The target was a DUF2442 domain-containing protein from Pseudomonadota, possibly a single domain of a longer chain. Its site spanned helices and loops, with exposed phenylalanines beside acidic and basic side chains. The binder was a nanobody, numbered sequentially along its chain.

Target sequence: MYPSVKHVVPAEDYTLSIDFDNGERGTLDMKPFLDFGVFQRLKDRAAFNRVRVVFDTVEWDTGIDLDPEFVYRKCRLLNTQQSDAPTHISESAKPA

Starting nanobody: QVQLQESGGGLVQAGGSLRLSCAASGGTSSIVLMGWFRQAPGKEREFVAASNRLDNYPYYADSVRGRFTISRDNAKNTVYLEMNSLKPEDTAVYYCAATNSLSSRYYDPSRWNFWGQGTQVTVSS

This is the structural model for those sequences.
Amino acid sequence: MYPSVKHVVPAEDYTLSIDFDNGERGTLDMKPFLDFGVFQRLKDRAAFNRVRVVFDTVEWDTGIDLDPEFVYRKCRLLNTQQSDAPTHISESAKPA
Amino acid sequence: QVQLQESGGGLVQAGGSLRLSCAASGGTSSIVLMGWFRQAPGKEREFVAASNRLDNYPYYADSVRGRFTISRDNAKNTVYLEMNSLKPEDTAVYYCAATNSLSSRYYDPSRWNFWGQGTQVTVSS
């Protein structure tokens, strides 16, 4: 079963920084997919940057979305089990 | 324009096997997801199985999971559906389909852009 996307930030290198509702965080590299189907439209930098969380996944303003299981499978997860110290973006206090 | 060509349908006894093939040509870079739907007499078209080209991940309807296997040959832009342990309720016209997105609603036939002509599969008891 896949966790839901809670937060997404696009980067200039066509990657997405993603936070999941289970506390995991990772990076999804979209570059390998930009030559196919509707994703070809995301080569436009402005279009790529207009991404948001919709329901349990991400959606671009053009209406392009991703299967949420795909998002989780392809995300390169940060090594969060090691330190378990999520203070770097720490909107929430330590137990928050 | 993407064109889809199915082959491999036919008549088999219950418990038997068939292998369907679907080859894509024309504009194949527009294809992200490719697979099969089926339509039995008097019923609506329903999702069977698909494979995405991004990481080859297979998707199955619950009714066929464990009995059908989807696979692909990227060099030929072809997907295969190996149907095993066939039941009379698998009798239907099987349509190859392809779409240009990886929508969370891939089971919905209205989300698919390209369709083959269909091939009949008949499973006798």

All structures and effects here are predictions from a structural model, plausible but never verified by measurement. Each candidate was made by mutating the best design so far and was compared with it.

## Candidate 1: Ser103

Given tyrosine in place of Ser103 in CDR3, the variant was expected to bind about as well as the starting design. Serine had grazed the target's Asp65 and Asp67, and the ring brushed more surface without settling against it. Despite a new backbone hydrogen bond from the binder's Ser104 to target Asp65, the mutation was not kept.

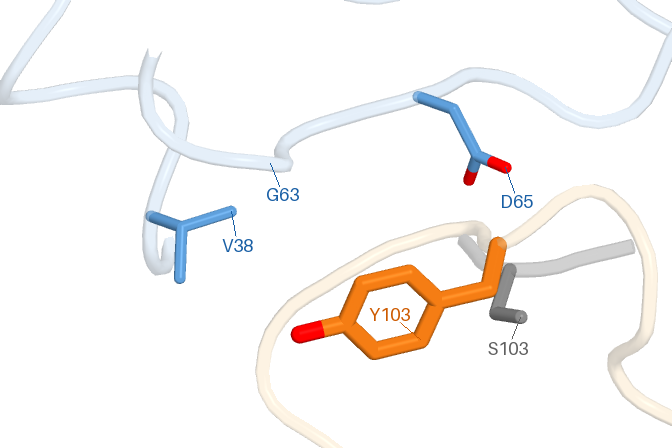
Tyrosine (orange) in place of Ser103 (gray), with the target's Val38, Gly63 and Asp65 (blue). Here and below, any dashes link polar atoms that lie close in one sampled model; a bond that most other predictions lack is treated as absent in the text.

## Candidate 2: Ser29 and Ser104

Asparagine in place of Ser29 (CDR1) and arginine in place of Ser104 (CDR3) were modeled together and appeared to enhance binding. Position 29 kept its backbone hydrogen bond to the target's Gly37. Where Ser104 had only skimmed the surface, the long, positive arginine formed a salt bridge with target Asp56. That was a plausible cause, though neither mutation was tested alone. Both were carried forward.

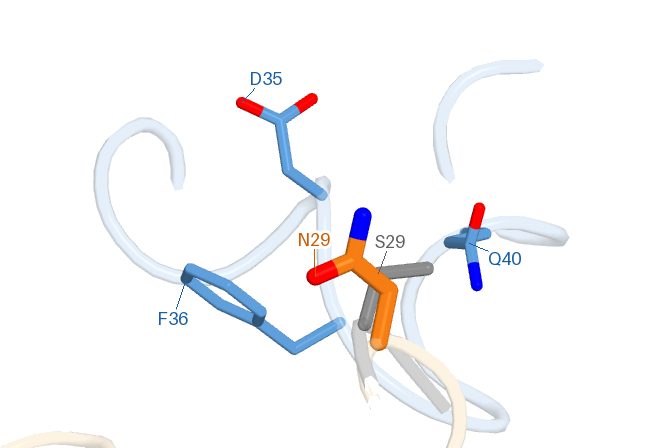
Asparagine in place of Ser29, with the target's Asp35, Phe36 and Gln40.

## Candidate 3: Asn100

With aspartate in place of Asn100 in CDR3, the nanobody was predicted to bind more strongly, and the mutation was kept. The similarly shaped residue preserved the packing and backbone hydrogen bond with target Val38 and also rested against Gly37. The binder's Arg104 gained contact with target Phe55, suggesting a better-seated loop.

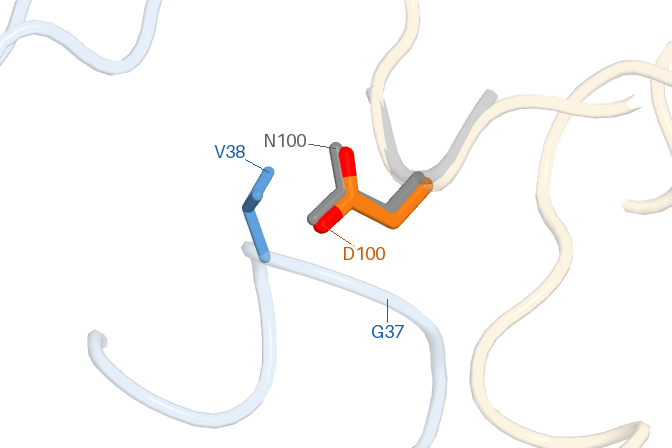
Aspartate in place of Asn100, with the target's Gly37 and Val38.

## Candidate 4: Arg105

As for tyrosine in place of Arg105 in CDR3, predicted binding went up. Arginine had made no lasting contact, whereas the ring lightly touched the target's Phe55 and Asp65. The binder's Arg104 traded its packing on Phe55 for a backbone hydrogen bond to Asp65, so the benefit may have been indirect. Tyr105 was carried forward.

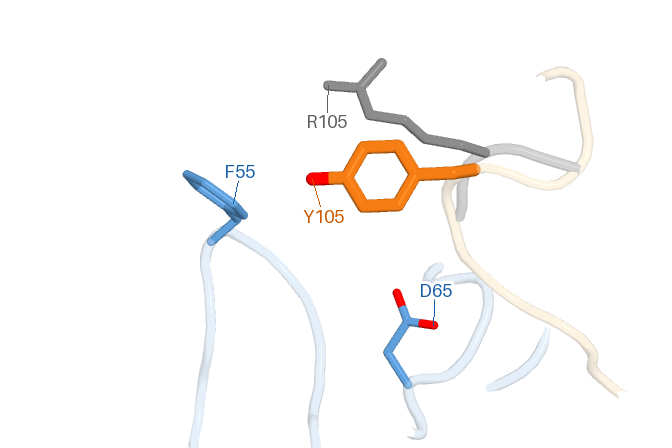
Tyrosine in place of Arg105, with the target's Phe55 and Asp65.

## Candidate 5: Ser101

Given tyrosine in place of Ser101 in CDR3, the variant was expected to fall far short of the best design so far. Like serine, it lay against target Val38, and it added a hydrogen bond to Asp65. However, the binder's Tyr59 lost its hold on target Asp67, and Leu102 left target Phe39. The bulky ring probably displaced its neighbors, and it was rejected.

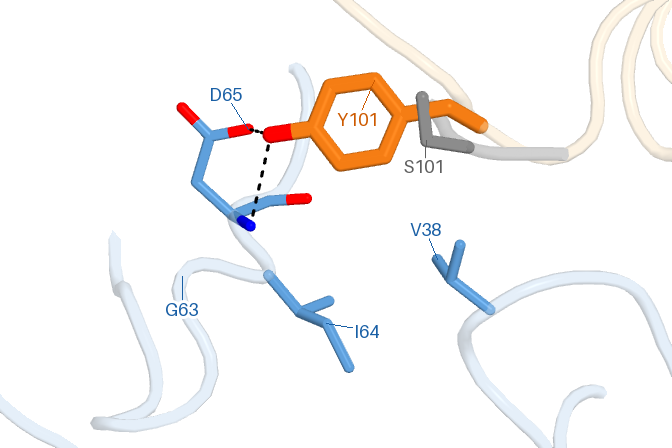
Tyrosine in place of Ser101, with the target's Val38, Gly63, Ile64 and Asp65.

## Candidate 6: Leu54, Asp55 and Ser103

Lysine in place of Leu54, tyrosine in place of Asp55 (both CDR2) and histidine in place of Ser103 appeared in the model to impair binding severely. Leu54 had nestled among the target's Phe33, Phe36 and Phe70, Asp55 had paired with its Arg73, and Ser103 had hydrogen-bonded to its Asp65. The variant could not be placed reliably, so no single mutation could be blamed, and all were dropped.

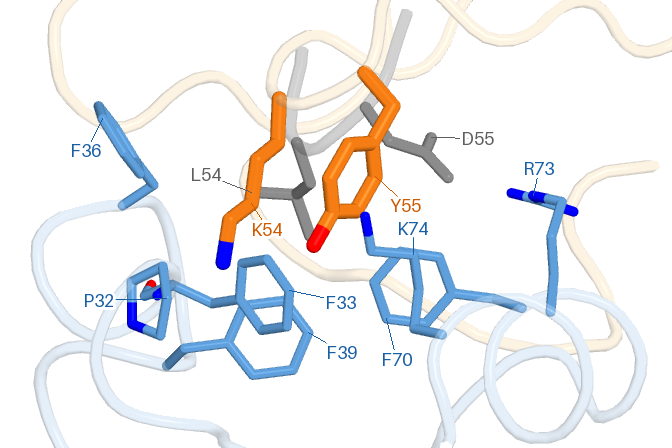
Lysine in place of Leu54 and tyrosine in place of Asp55, overlaid on the earlier pose near the target's Phe33, Phe36, Phe70 and Arg73.

## Candidate 7: Ser101 and Tyr105

With threonine in place of Ser101 and serine in place of Tyr105, the nanobody was predicted to bind more weakly. Threonine still lay against target Val38, but Ser105 lost the ring's light contacts. The binder's Arg104 also lost the backbone bond to target Asp65 that had arrived with Tyr105, hinting that the ring supported it. Neither mutation was kept.

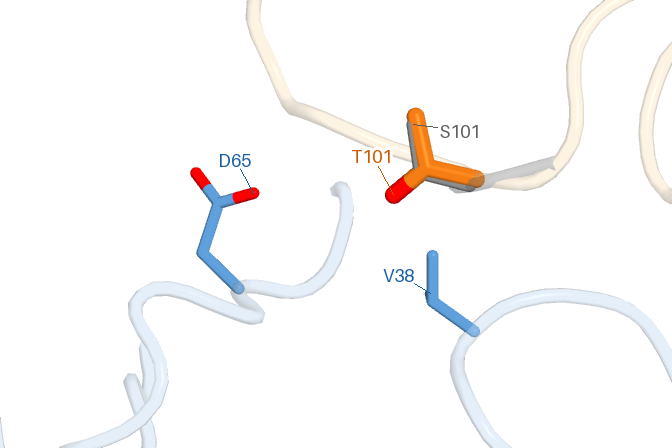
Threonine in place of Ser101, with the target's Val38 and Asp65.

## Candidate 8: Asp108

For arginine in place of Asp108 in CDR3, predicted binding stayed about the same. Neither residue made steady contact with the target, which probably explained why reversing the charge mattered little. Asp108 was retained.

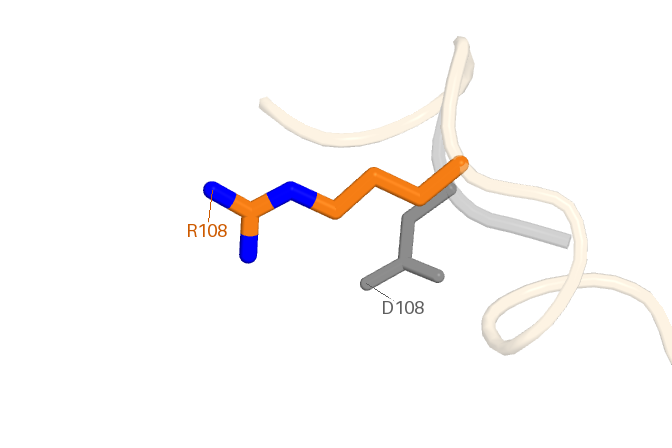
Arginine in place of Asp108, with no target residue near enough to draw.

## Candidate 9: Ser103

Given glutamate in place of Ser103, the variant was expected to bind less well than the best design so far. A hydrogen bond to the target's Asp65 gave way to a negative charge beside that same acid, and the binder's Tyr59 lost its bond to target Asp67. Repulsion was the likely cause, and serine stayed.

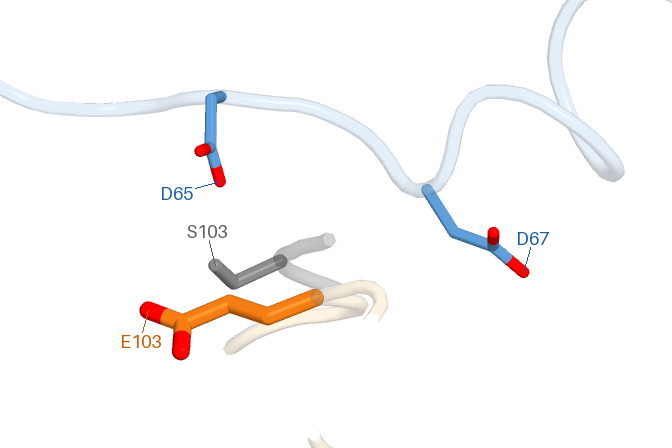
Glutamate in place of Ser103, with the target's Asp65 and Asp67.

## Candidate 10: Leu54

Arginine in place of Leu54, modeled alone, appeared to impair binding greatly. It still touched the target's Phe33 and Phe36 and hydrogen-bonded to the backbone of Pro32, but lost Phe70. The binder's Asp55 also came away from target Phe70 and Lys74. This aromatic patch seemed to suit a compact hydrophobic side chain over a long charged one, and leucine stayed.

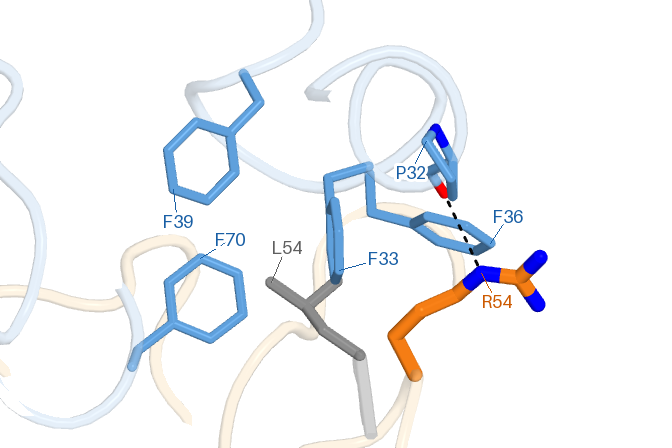
Arginine in place of Leu54, with the target's Pro32, Phe33, Phe36 and Phe70.

## Candidate 11: Asn29 and Leu102

With aspartate in place of Asn29 and threonine in place of Leu102 (CDR3), the nanobody was predicted to bind much more weakly. Both backbone hydrogen bonds survived, but position 29 stopped packing against target Phe36, and position 102 against target Asp67, though it still reached Phe39 and Phe70. Either more polar residue could have suited this aromatic surface poorly. Both were discarded.

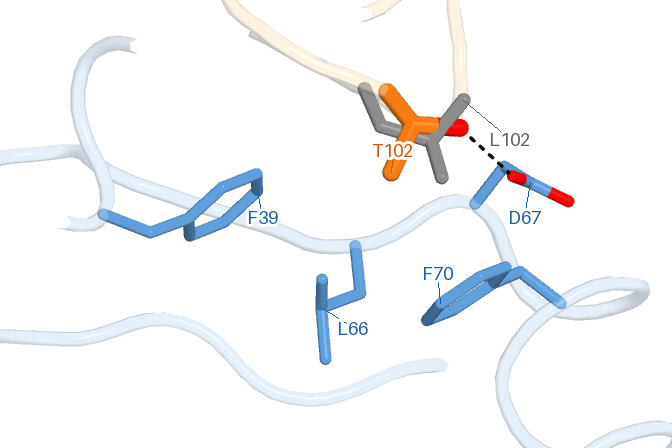
Threonine in place of Leu102, with the target's Phe39, Leu66, Asp67 and Phe70.

## Candidate 12: Asn29 and Asp55

As for aspartate in place of Asn29 together with valine in place of Asp55, predicted binding dropped sharply. Valine kept the packing on the target's Phe70 and Lys74 but could not form the salt bridge to Arg73. Asp29 again lost target Phe36, and since it also featured in candidate 11, the salt bridge could not take all the blame. The pair was not kept.

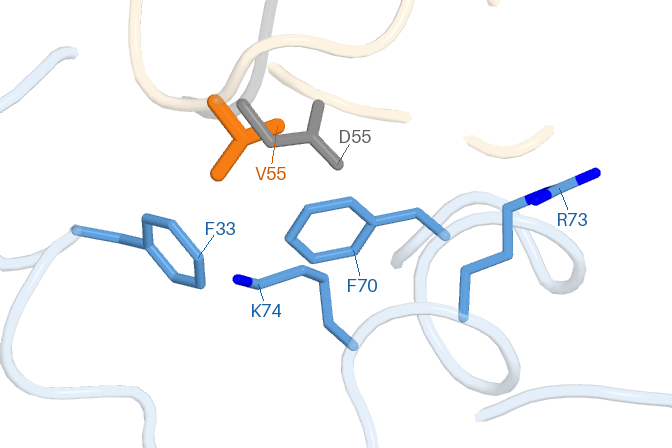
Valine in place of Asp55, with the target's Phe33, Phe70, Arg73 and Lys74.

## Candidate 13: Tyr106, Trp112 and Asn113

Given phenylalanine in place of Tyr106, tyrosine in place of Trp112 and leucine in place of Asn113, all in CDR3, the variant was expected to surpass the best design so far. Only Tyr106 had grazed the target, at Asp67, and none of the replacements made steady contact.

Elsewhere, the binder's Leu54 took over target Phe39 from Leu102, while Tyr59 and Arg104 gained hydrogen bonds to target Arg73 and Tyr2, respectively. Some packing on target Asp67 was lost. The loop may have shifted, but the contacts singled out no mutation. All were carried forward.

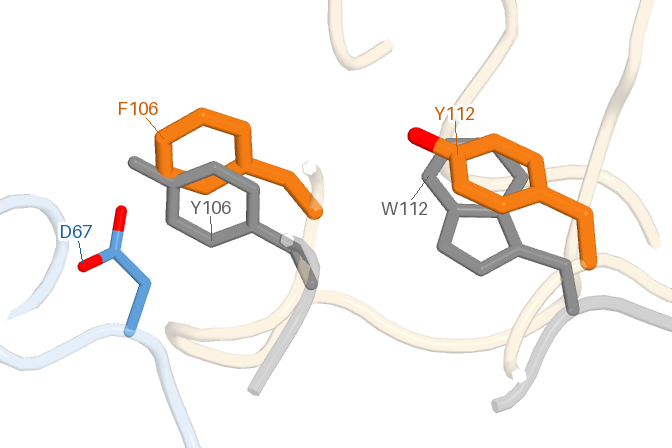
Phenylalanine in place of Tyr106 and tyrosine in place of Trp112, with the target's Asp67.

## Candidate 14: Asn29

Leucine in place of Asn29 appeared in the model to leave binding essentially unaffected. Both residues lay against target Phe36 and made the backbone bond to Gly37, which needs no particular side chain. Asparagine was retained.

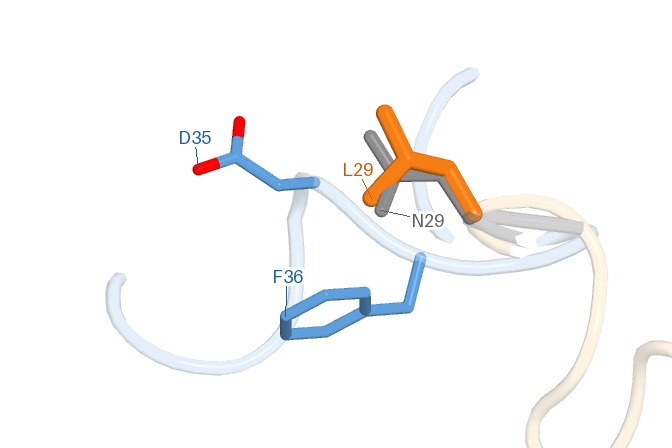
Leucine in place of Asn29, with the target's Asp35 and Phe36.

## Candidate 15: Tyr57

With lysine in place of Tyr57 in CDR2, the nanobody was predicted to bind more weakly. Tyrosine had rested against target Arg73. Lysine did too and gained a salt bridge to Glu69, but its positive charge beside Arg73 may have outweighed that. The binder's Tyr59 and Arg104 lost their bonds to target Arg73 and Tyr2, and the mutation was rejected.

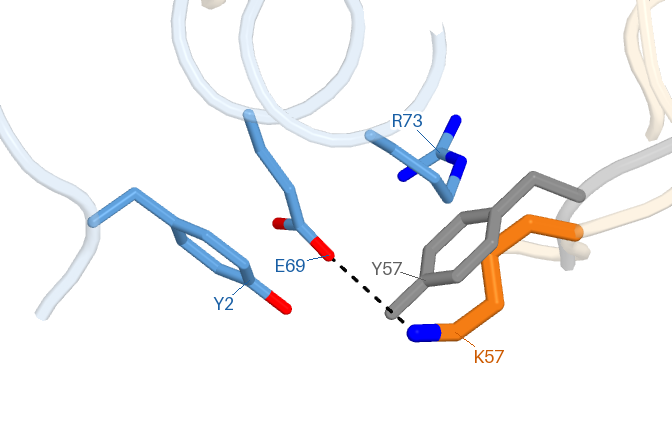
Lysine in place of Tyr57, with the target's Tyr2, Glu69 and Arg73.

## Candidate 16: Tyr57 and Ser103

For isoleucine in place of Tyr57 with threonine in place of Ser103, predicted binding fell steeply. Isoleucine still met target Arg73, and threonine skimmed target Asp65, Leu66 and Asp67 as serine had. The binder's Arg104 lost its bond to target Tyr2, but the contacts hardly explained so large a drop. Neither mutation was kept.

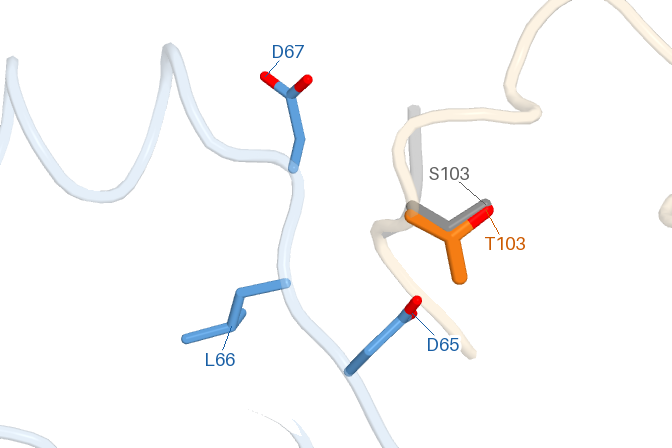
Threonine in place of Ser103, with the target's Asp65, Leu66 and Asp67.

## What the predictions favored

Candidate 13 was the best design overall, with a confidently modeled interface and far stronger predicted binding than the start. It carried Asn29, Asp100, Arg104, Tyr105, Phe106, Tyr112 and Leu113.

Final nanobody: QVQLQESGGGLVQAGGSLRLSCAASGGTNSIVLMGWFRQAPGKEREFVAASNRLDNYPYYADSVRGRFTISRDNAKNTVYLEMNSLKPEDTAVYYCAATDSLSRYFYDPSRYLFWGQGTQVTVSS

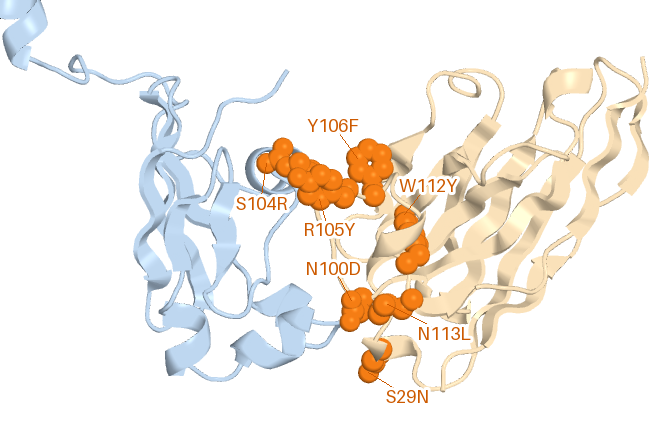
The final complex, with the target pale blue, the binder pale orange and side chains that differ from the start as orange spheres.

The predictions favored hydrophobic cover for the target's Phe33, Phe36, Phe39 and Phe70, supplied by the binder's Leu54, Val32 and Leu102. Around that core they favored matched charges, with binder Asp55 facing target Arg73 and binder Arg104 facing target Asp56. The binder's Tyr57 lay against Arg73, and its Tyr59 hydrogen-bonded to Arg73 and target Asp67. Backbone bonds from binder positions 29, 100 and 102 held target Gly37, Val38 and Asp67.

In the binder, the model preferred aspartate at 100, a small serine at 101 and tyrosine at 105, and it tolerated leucine at 29, tyrosine at 103 and arginine at 108. It disfavored positive charge at 54 or 57, bulk at 101 and an acid at 103. Aspartate at 29 was also suspect, although it was never tested alone.